# Substitutions in a minibinder against a helix-turn-helix domain

The binder covered a two-part surface on a helix-turn-helix domain protein from Planctomycetia: a helical face with a tyrosine among polar and charged neighbours, and adjoining strands and a glycine-rich loop, where aliphatic side chains lay among arginines.

Target sequence: MEPSPTSLQLLTVPEVGERLKISTSAVYRLVESGRLSCHRIGNGRGVIRVSECDLREYLESCRQSRSTREPQAMVTRKPLRHLSA

The 78-residue minibinder met this surface with two helices.

Starting sequence: SITRFDRFLIRNMRDQMRFVRRIKRRLRRARSREEREEDEAVLRSTREDYRAIVRYFRRNGKDDLAEMIEREYRRAMQ

Computed backbone of the complex, before any changes:
């Protein structure tokens, strides 16, 4: 049985920071730029909350192929891995 | 000088302080235990946010903004 993604699983901004191992202000930058989706709870503009789904989507958007640098030769030939083509 | 991101932080802190004032007013009324516990959790979260934002401004040499936020937070928690 899986927990409901929307109930009781909303995180505050500091809690997101603890999950991602970044500062609270860095989380606010992600929200400001639109890279991290969130909910605003309450009347007026409300307070920011982030769902587990929002976090998962953000982390998926951060996934990088291994196209940065490899210090050594590419042991995996181009056909099977993730590097050439 | 005050950056666009600084203004974003200040506006969000003010939104939270407005929310705090409403939560404190609601806690003075008769409420279910569940609703009270939720409201108290929101107040704790706001304090954590406040501390982090003040720390951000002090670390970035913006003590005047940190002091402004501290003054506003104290007023909201009265």
């Amino acid at each position: 049985m899986e927990p409901s993604p929307t109930s009781l699983q909303l995180l505050t901004v500091p809690e997101v920071g603890e999950r991602l191992k970044i500062s609270t202000s860095a989380v606010y930058r992600l929200v400001e730029s639109g890279r991290l989706s969130c909910h605003r709870i309450g009347n007026g503009r409300g307070v920011i909350r982030v769902s587990e789904c929002d976090l998962r989507e953000y982390l998926e958007s951060c996934r990088q192929s291994r196209s940065t640098r490899e210090p050594q030769a590419m042991v995996t030939r181009k056909p099977l891995r993730h590097l050439s083509a | 000088s005050i950056t666009r991101f600084d203004r974003f932080l200040i506006r969000n802190m003010r939104d939270q302080m407005r929310f705090v004032r409403r939560i404190k007013r609601r806690l003075r009324r008769a409420r279910s235990r569940e609703e009270r516990e939720e409201d108290e959790a929101v107040l704790r979260s706001t304090r954590e946010d406040y501390r982090a934002i003040v720390r951000y401004f002090r670390r970035n040499g913006k003590d005047d903004l940190a002091e402004m936020i501290e003054r506003e937070y104290r007023r909201a928690m009265q």

Nothing was measured; all structures and effects on binding were computed predictions. Each trial modified the parent, the best design up to that point. Target residues are labelled as such; all others are the binder's.

## Trial 1: glutamate in place of Arg4, aspartate in place of Glu48, leucine in place of Asp49

These substitutions were predicted to impair binding severely, leaving no reliable pose. Arg4 and Glu48 had only grazed the target, whereas Asp49, on helix 2, had hydrogen-bonded to target Tyr28. Leucine cannot form that bond, which may have contributed.

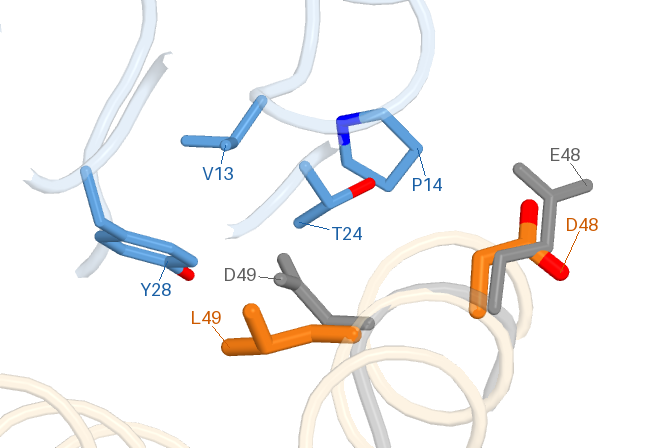
Leu49 and Asp48 on the parent's pose near target Pro14 and Tyr28, with old side chains gray, new ones orange and target residues blue. Here and below, any dashes link polar atoms that lie close in one sampled model; the text counts only contacts that most of the models share.

## Trial 2: histidine in place of Asn12, glutamate in place of Arg22, aspartate in place of Ser45

The variant was inferior by the score. The binder shifted, and position 12, on helix 1, traded a hydrogen bond to target Arg40 for one to target Tyr28. Glu22 bonded to target Asn43, and Asp45 formed a salt bridge with target Arg49. These contacts did not explain the decline.

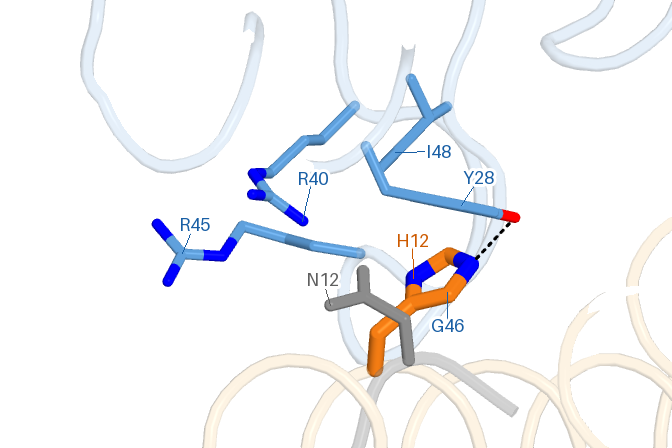
Histidine in place of Asn12, near target Tyr28, Arg40 and Ile48.

## Trial 3: valine in place of Phe5, glutamine in place of Arg11, aspartate in place of Ser45

This set was expected to reduce affinity sharply, and the binder could not be placed confidently. Glutamine removed a positive charge near target Arg45, but valine probably could not match the reach of Phe5 across target Ser25, Tyr28 and Arg29.

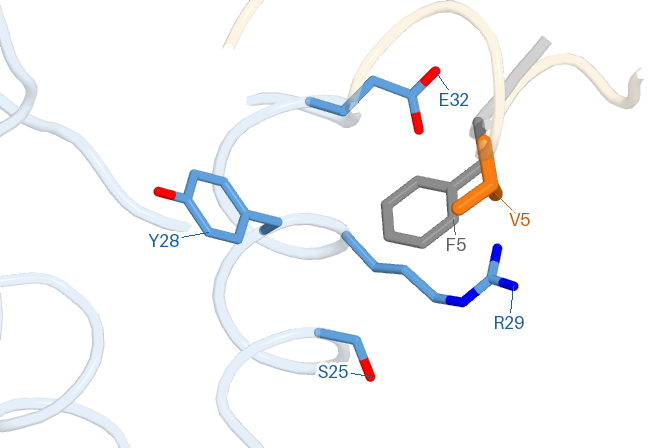
Valine in place of Phe5, on the parent's pose near target Tyr28 and Arg29.

## Trial 4: asparagine in place of Gln16, aspartate in place of Ser45

The pair was predicted to be strongly deleterious. Gln16 had hydrogen-bonded to target Tyr28 and rested against target Val47. A shorter amide might have missed those contacts, though no dependable pose emerged to show it.

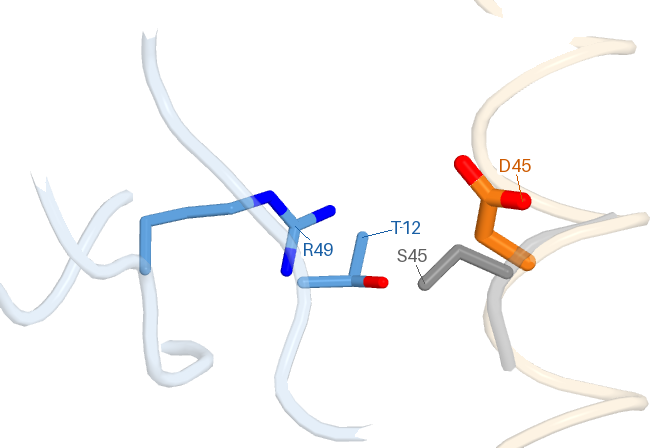
Aspartate in place of Ser45, on the parent's pose near target Thr12 and Arg49.

## Trial 5: glutamate in place of Arg22, tyrosine in place of Val42, phenylalanine in place of Ala52

Together these were predicted to improve binding, and all three were carried forward. Ala52 had touched only target Thr24; in a shifted pose, Phe52 also covered target Ser25 and Tyr28. Tyr42 reached target Val47, while Glu22 made no lasting contact. The two rings on helix 2 plausibly buried more surface, although neither was tested alone.

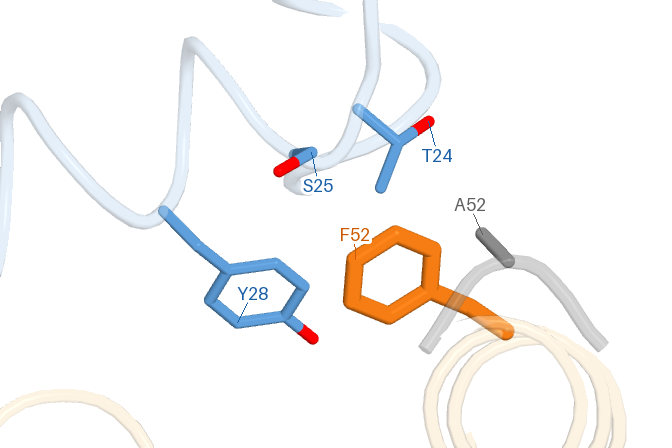
Phenylalanine in place of Ala52, near target Thr24, Ser25 and Tyr28.

## Trial 6: histidine in place of Asn12, aspartate in place of Ser45

By the score, this design was inferior to the new parent. His12 kept the hydrogen bond to target Arg40 and met target Ile48, and Asp45 paired with target Arg49. Arg18, however, came near target Arg45, a possible source of repulsion.

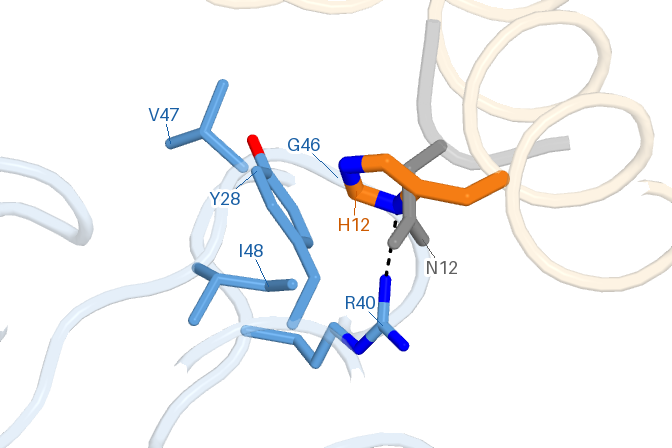
Histidine in place of Asn12, near target Arg40 and Ile48.

## Trial 7: asparagine in place of Phe8, serine in place of Asp15, glutamine in place of Phe19

A large reduction in affinity was expected, with no trustworthy pose. Asp15 and Phe19 had made little contact in this parent, but Phe8 had lain against target Tyr28, Val31 and Glu32. Exchanging that ring for a small polar amide was the likeliest cause.

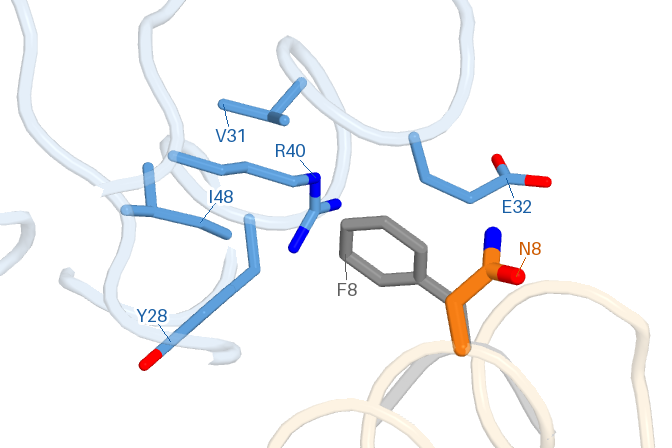
Asparagine in place of Phe8, on the parent's pose near target Tyr28 and Val31.

## Trial 8: asparagine in place of Gln16, aspartate in place of Ser45

On this parent, the pair was predicted to impair binding. Asn16 only brushed target Gly46 and Val47, against which glutamine had packed. A salt bridge from Asp45 to target Arg49 and extra packing by Phe19 and Tyr42 apparently did not compensate, and Arg18 again approached target Arg45.

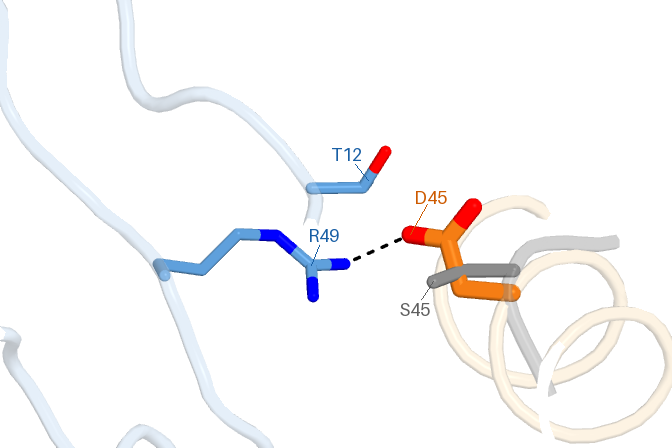
Aspartate in place of Ser45, near target Thr12 and Arg49.

## Trial 9: tyrosine in place of Phe8, glutamine in place of Asp15, alanine in place of Phe19

The result was far inferior by the score, and its placement was uncertain. Tyrosine adds only a hydroxyl, which might have fitted poorly near target Val31, but the other two substitutions could also have been responsible.

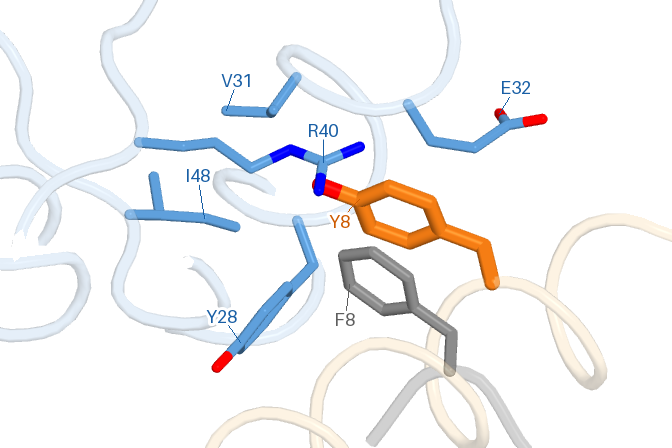
Tyrosine in place of Phe8, near target Tyr28, Val31 and Glu32.

## Trial 10: leucine in place of Phe8, alanine in place of Ser45 and Glu48

Predicted binding was greatly impaired, and no convincing complex emerged. Ser45 and Glu48 had scarcely met the target, suggesting that position 8 needed a broad, flat ring and that hydrophobicity alone was insufficient.

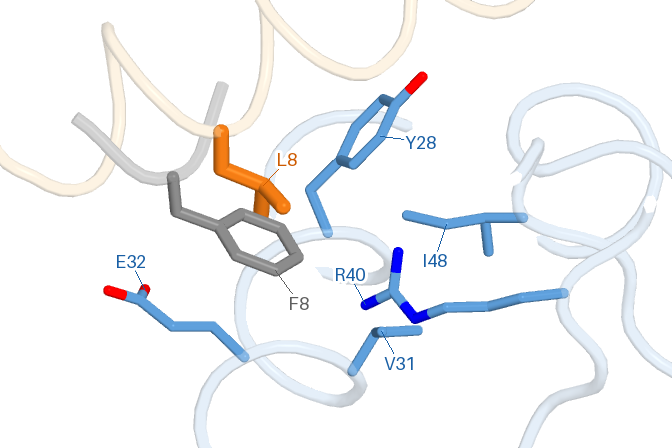
Leucine in place of Phe8, near target Tyr28, Val31 and Glu32.

## Trial 11: tryptophan in place of Phe19, leucine in place of Phe52

This combination was predicted to be highly deleterious and gave no reliable pose. Leucine removed the ring covering target Thr24, Ser25 and Tyr28, while tryptophan added bulk where there had been no steady contact. Either could have disturbed the fit.

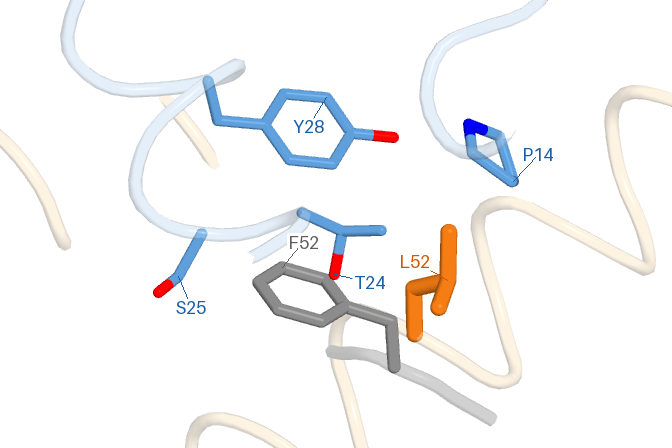
Leucine in place of Phe52, near target Thr24, Ser25 and Tyr28.

## Trial 12: methionine in place of Phe5, glutamate in place of Tyr42

These changes were expected to reduce affinity. Met5 retained contact with target Tyr28 and Arg29, but Glu42 lost the packing against target Val47. That loss may have outweighed gains in the shifted pose, including a salt bridge from Asp15 to target Arg40.

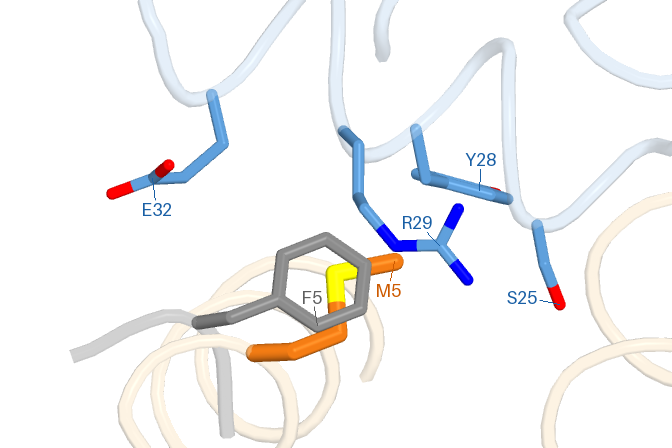
Methionine in place of Phe5, near target Tyr28 and Arg29.

## Trial 13: histidine in place of Asn12, asparagine in place of Gln16

The pair was expected to enhance affinity greatly, and the variant became the parent. His12 gave up the hydrogen bond to target Arg40 and packed against target Ile48, while Asn16 hydrogen-bonded to the backbone of target Val47. Phe19 gained contact with target Ile41 and Val47, and Arg4 formed a salt bridge with target Glu32.

The shorter amide may have let helix 1 settle against the strands. Each substitution had previously fared poorly, always alongside Asp45, so either the aspartate had masked their value or they needed each other.

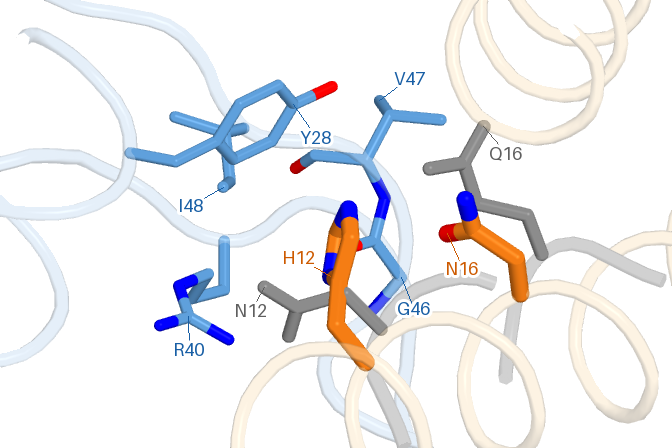
Histidine in place of Asn12 and asparagine in place of Gln16, near target Val47 and Ile48.

## Trial 14: arginine in place of Glu34, aspartate in place of Ser45

The predicted effect was deleterious. Position 34 had no steady target contact before or after, which pointed to Asp45. It replaced serine's hydrogen bond to target Arg49 with a salt bridge, perhaps too little reward for stripping water from a carboxylate beside target Val47.

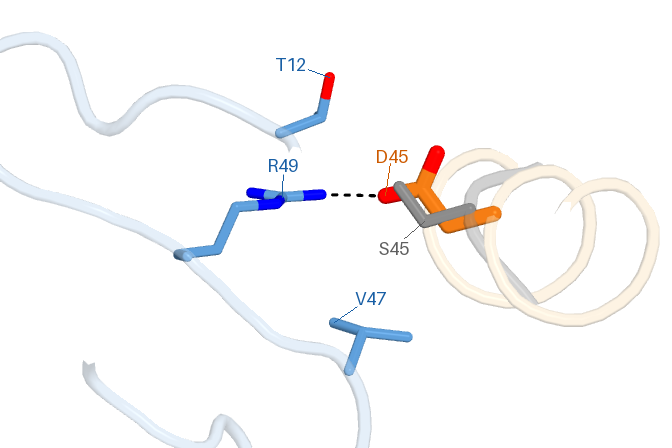
Aspartate in place of Ser45, near target Val47 and Arg49.

## Trial 15: serine in place of Ala41, aspartate in place of Ser45, glutamate in place of Arg59

This variant was markedly inferior by the score. Asp45 again paired with target Arg49 but no longer packed against target Val47. Positions 41 and 59 made little or no contact, leaving the size of the drop unexplained.

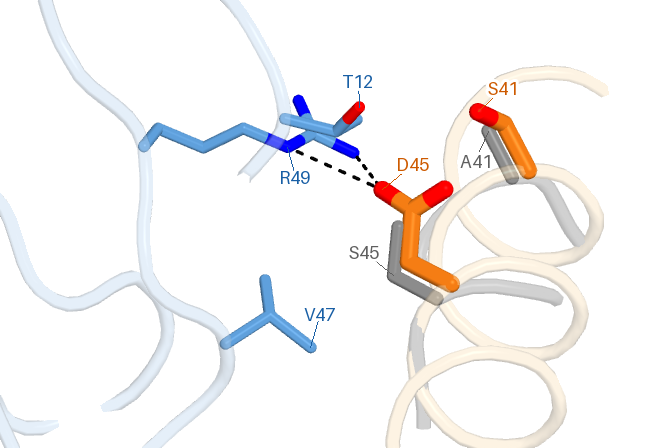
Aspartate in place of Ser45 and serine in place of Ala41, near target Val47 and Arg49.

## Trial 16: lysine in place of Tyr42, leucine in place of Glu48 and Phe52

Affinity was expected to fall steeply. Tyr42 had lain against target Ile41, Val47 and Arg49; lysine held none of them, possibly repelled by the arginine. Both leucines found contacts, including target Pro14, but Phe8 lost target Tyr28. The new packing seemingly could not replace the aromatic contacts.

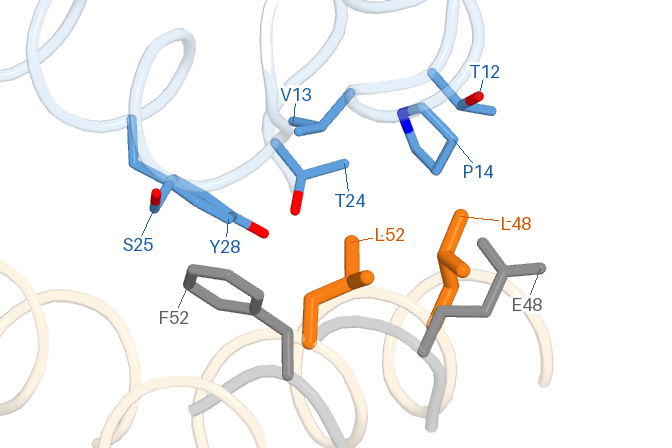
Leucine in place of Phe52 and Glu48, near target Pro14, Thr24 and Tyr28.

## Trial 17: arginine in place of Phe8, glutamine in place of Ala41

These substitutions were predicted to impair binding badly, and the pose was unresolved. Ala41 had been peripheral, so the more probable cause was a flexible, charged side chain replacing the ring against target Tyr28 and Val31, even with target Glu32 nearby.

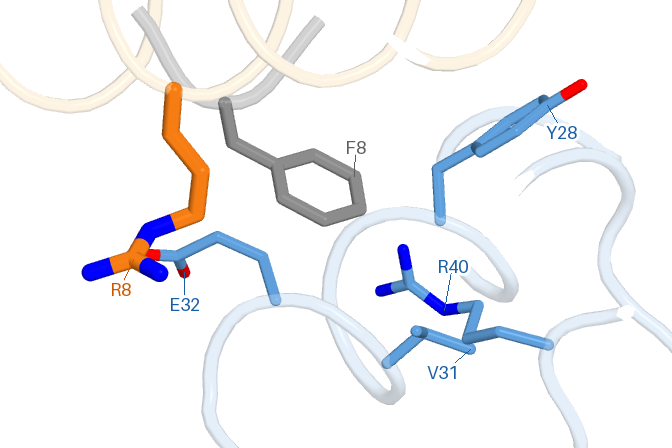
Arginine in place of Phe8, on the parent's pose near target Val31 and Glu32.

## Trial 18: alanine in place of Phe5, arginine in place of Asn16

A strongly deleterious effect was predicted, without a dependable pose. Alanine removed a ring spanning target Tyr28, Arg29 and Glu32, and arginine was probably too long to reproduce asparagine's bond to the backbone of target Val47. Their effects could not be separated.

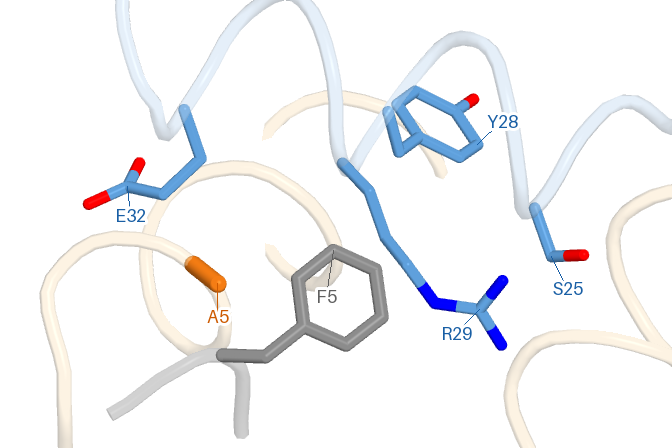
Alanine in place of Phe5, on the parent's pose near target Tyr28 and Arg29.

## Trial 19: threonine in place of Asp15, tryptophan in place of Ser45

By the score, the variant was far inferior. Trp45 touched target Val47 and Arg49 but lacked serine's hydrogen bond, and Thr15 lost target Gly44. Phe8 parted from target Tyr28, and Phe19 from target Ile41 and Gly46, as though the bulky indole had propped the interface open.

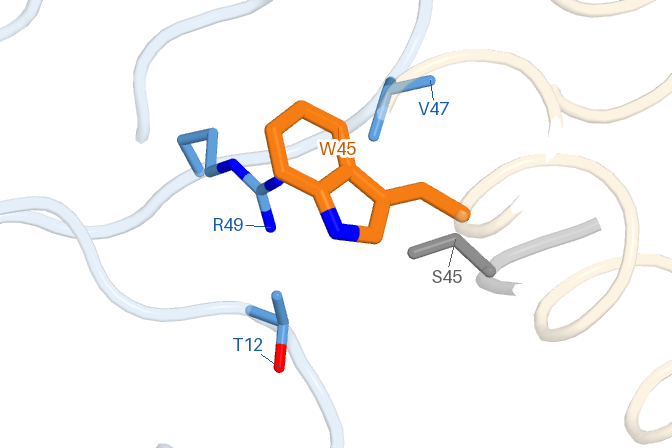
Tryptophan in place of Ser45, near target Val47 and Arg49.

## The final design and what this target wants

The best design came from trial 13 and was far superior to the start by the score. It carried Glu22, Tyr42 and Phe52 from trial 5, plus His12 and Asn16.

Final sequence: SITRFDRFLIRHMRDNMRFVREIKRRLRRARSREEREEDEAYLRSTREDYRFIVRYFRRNGKDDLAEMIEREYRRAMQ

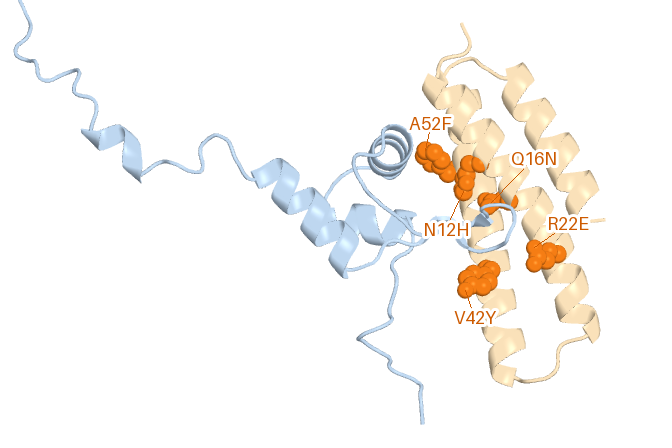
The final complex, with the target pale blue, the binder pale orange and the substituted side chains as orange spheres.

On the helical face, the predictions favored phenylalanines at binder positions 5, 8 and 52 surrounding target Tyr28, with Leu9 alongside and Asp49 supplying a hydrogen bond. Arg4 and Tyr56 added polar links to target Glu32 and Arg29, respectively.

Along the strands and loop, they favored aromatic Phe19 and Tyr42 over target Ile41 and Val47, His12 against target Ile48, and the short amide of Asn16 bonded to the target backbone. Asp15 lay against the loop, and small, neutral Ser45 bonded to target Arg49.

They disfavored replacing Phe8, removing the other interface rings, placing charge at position 42, and putting aspartate or tryptophan at position 45. Added salt bridges did not guarantee better predicted binding. Because every trial combined substitutions, these single-position preferences remained inferences.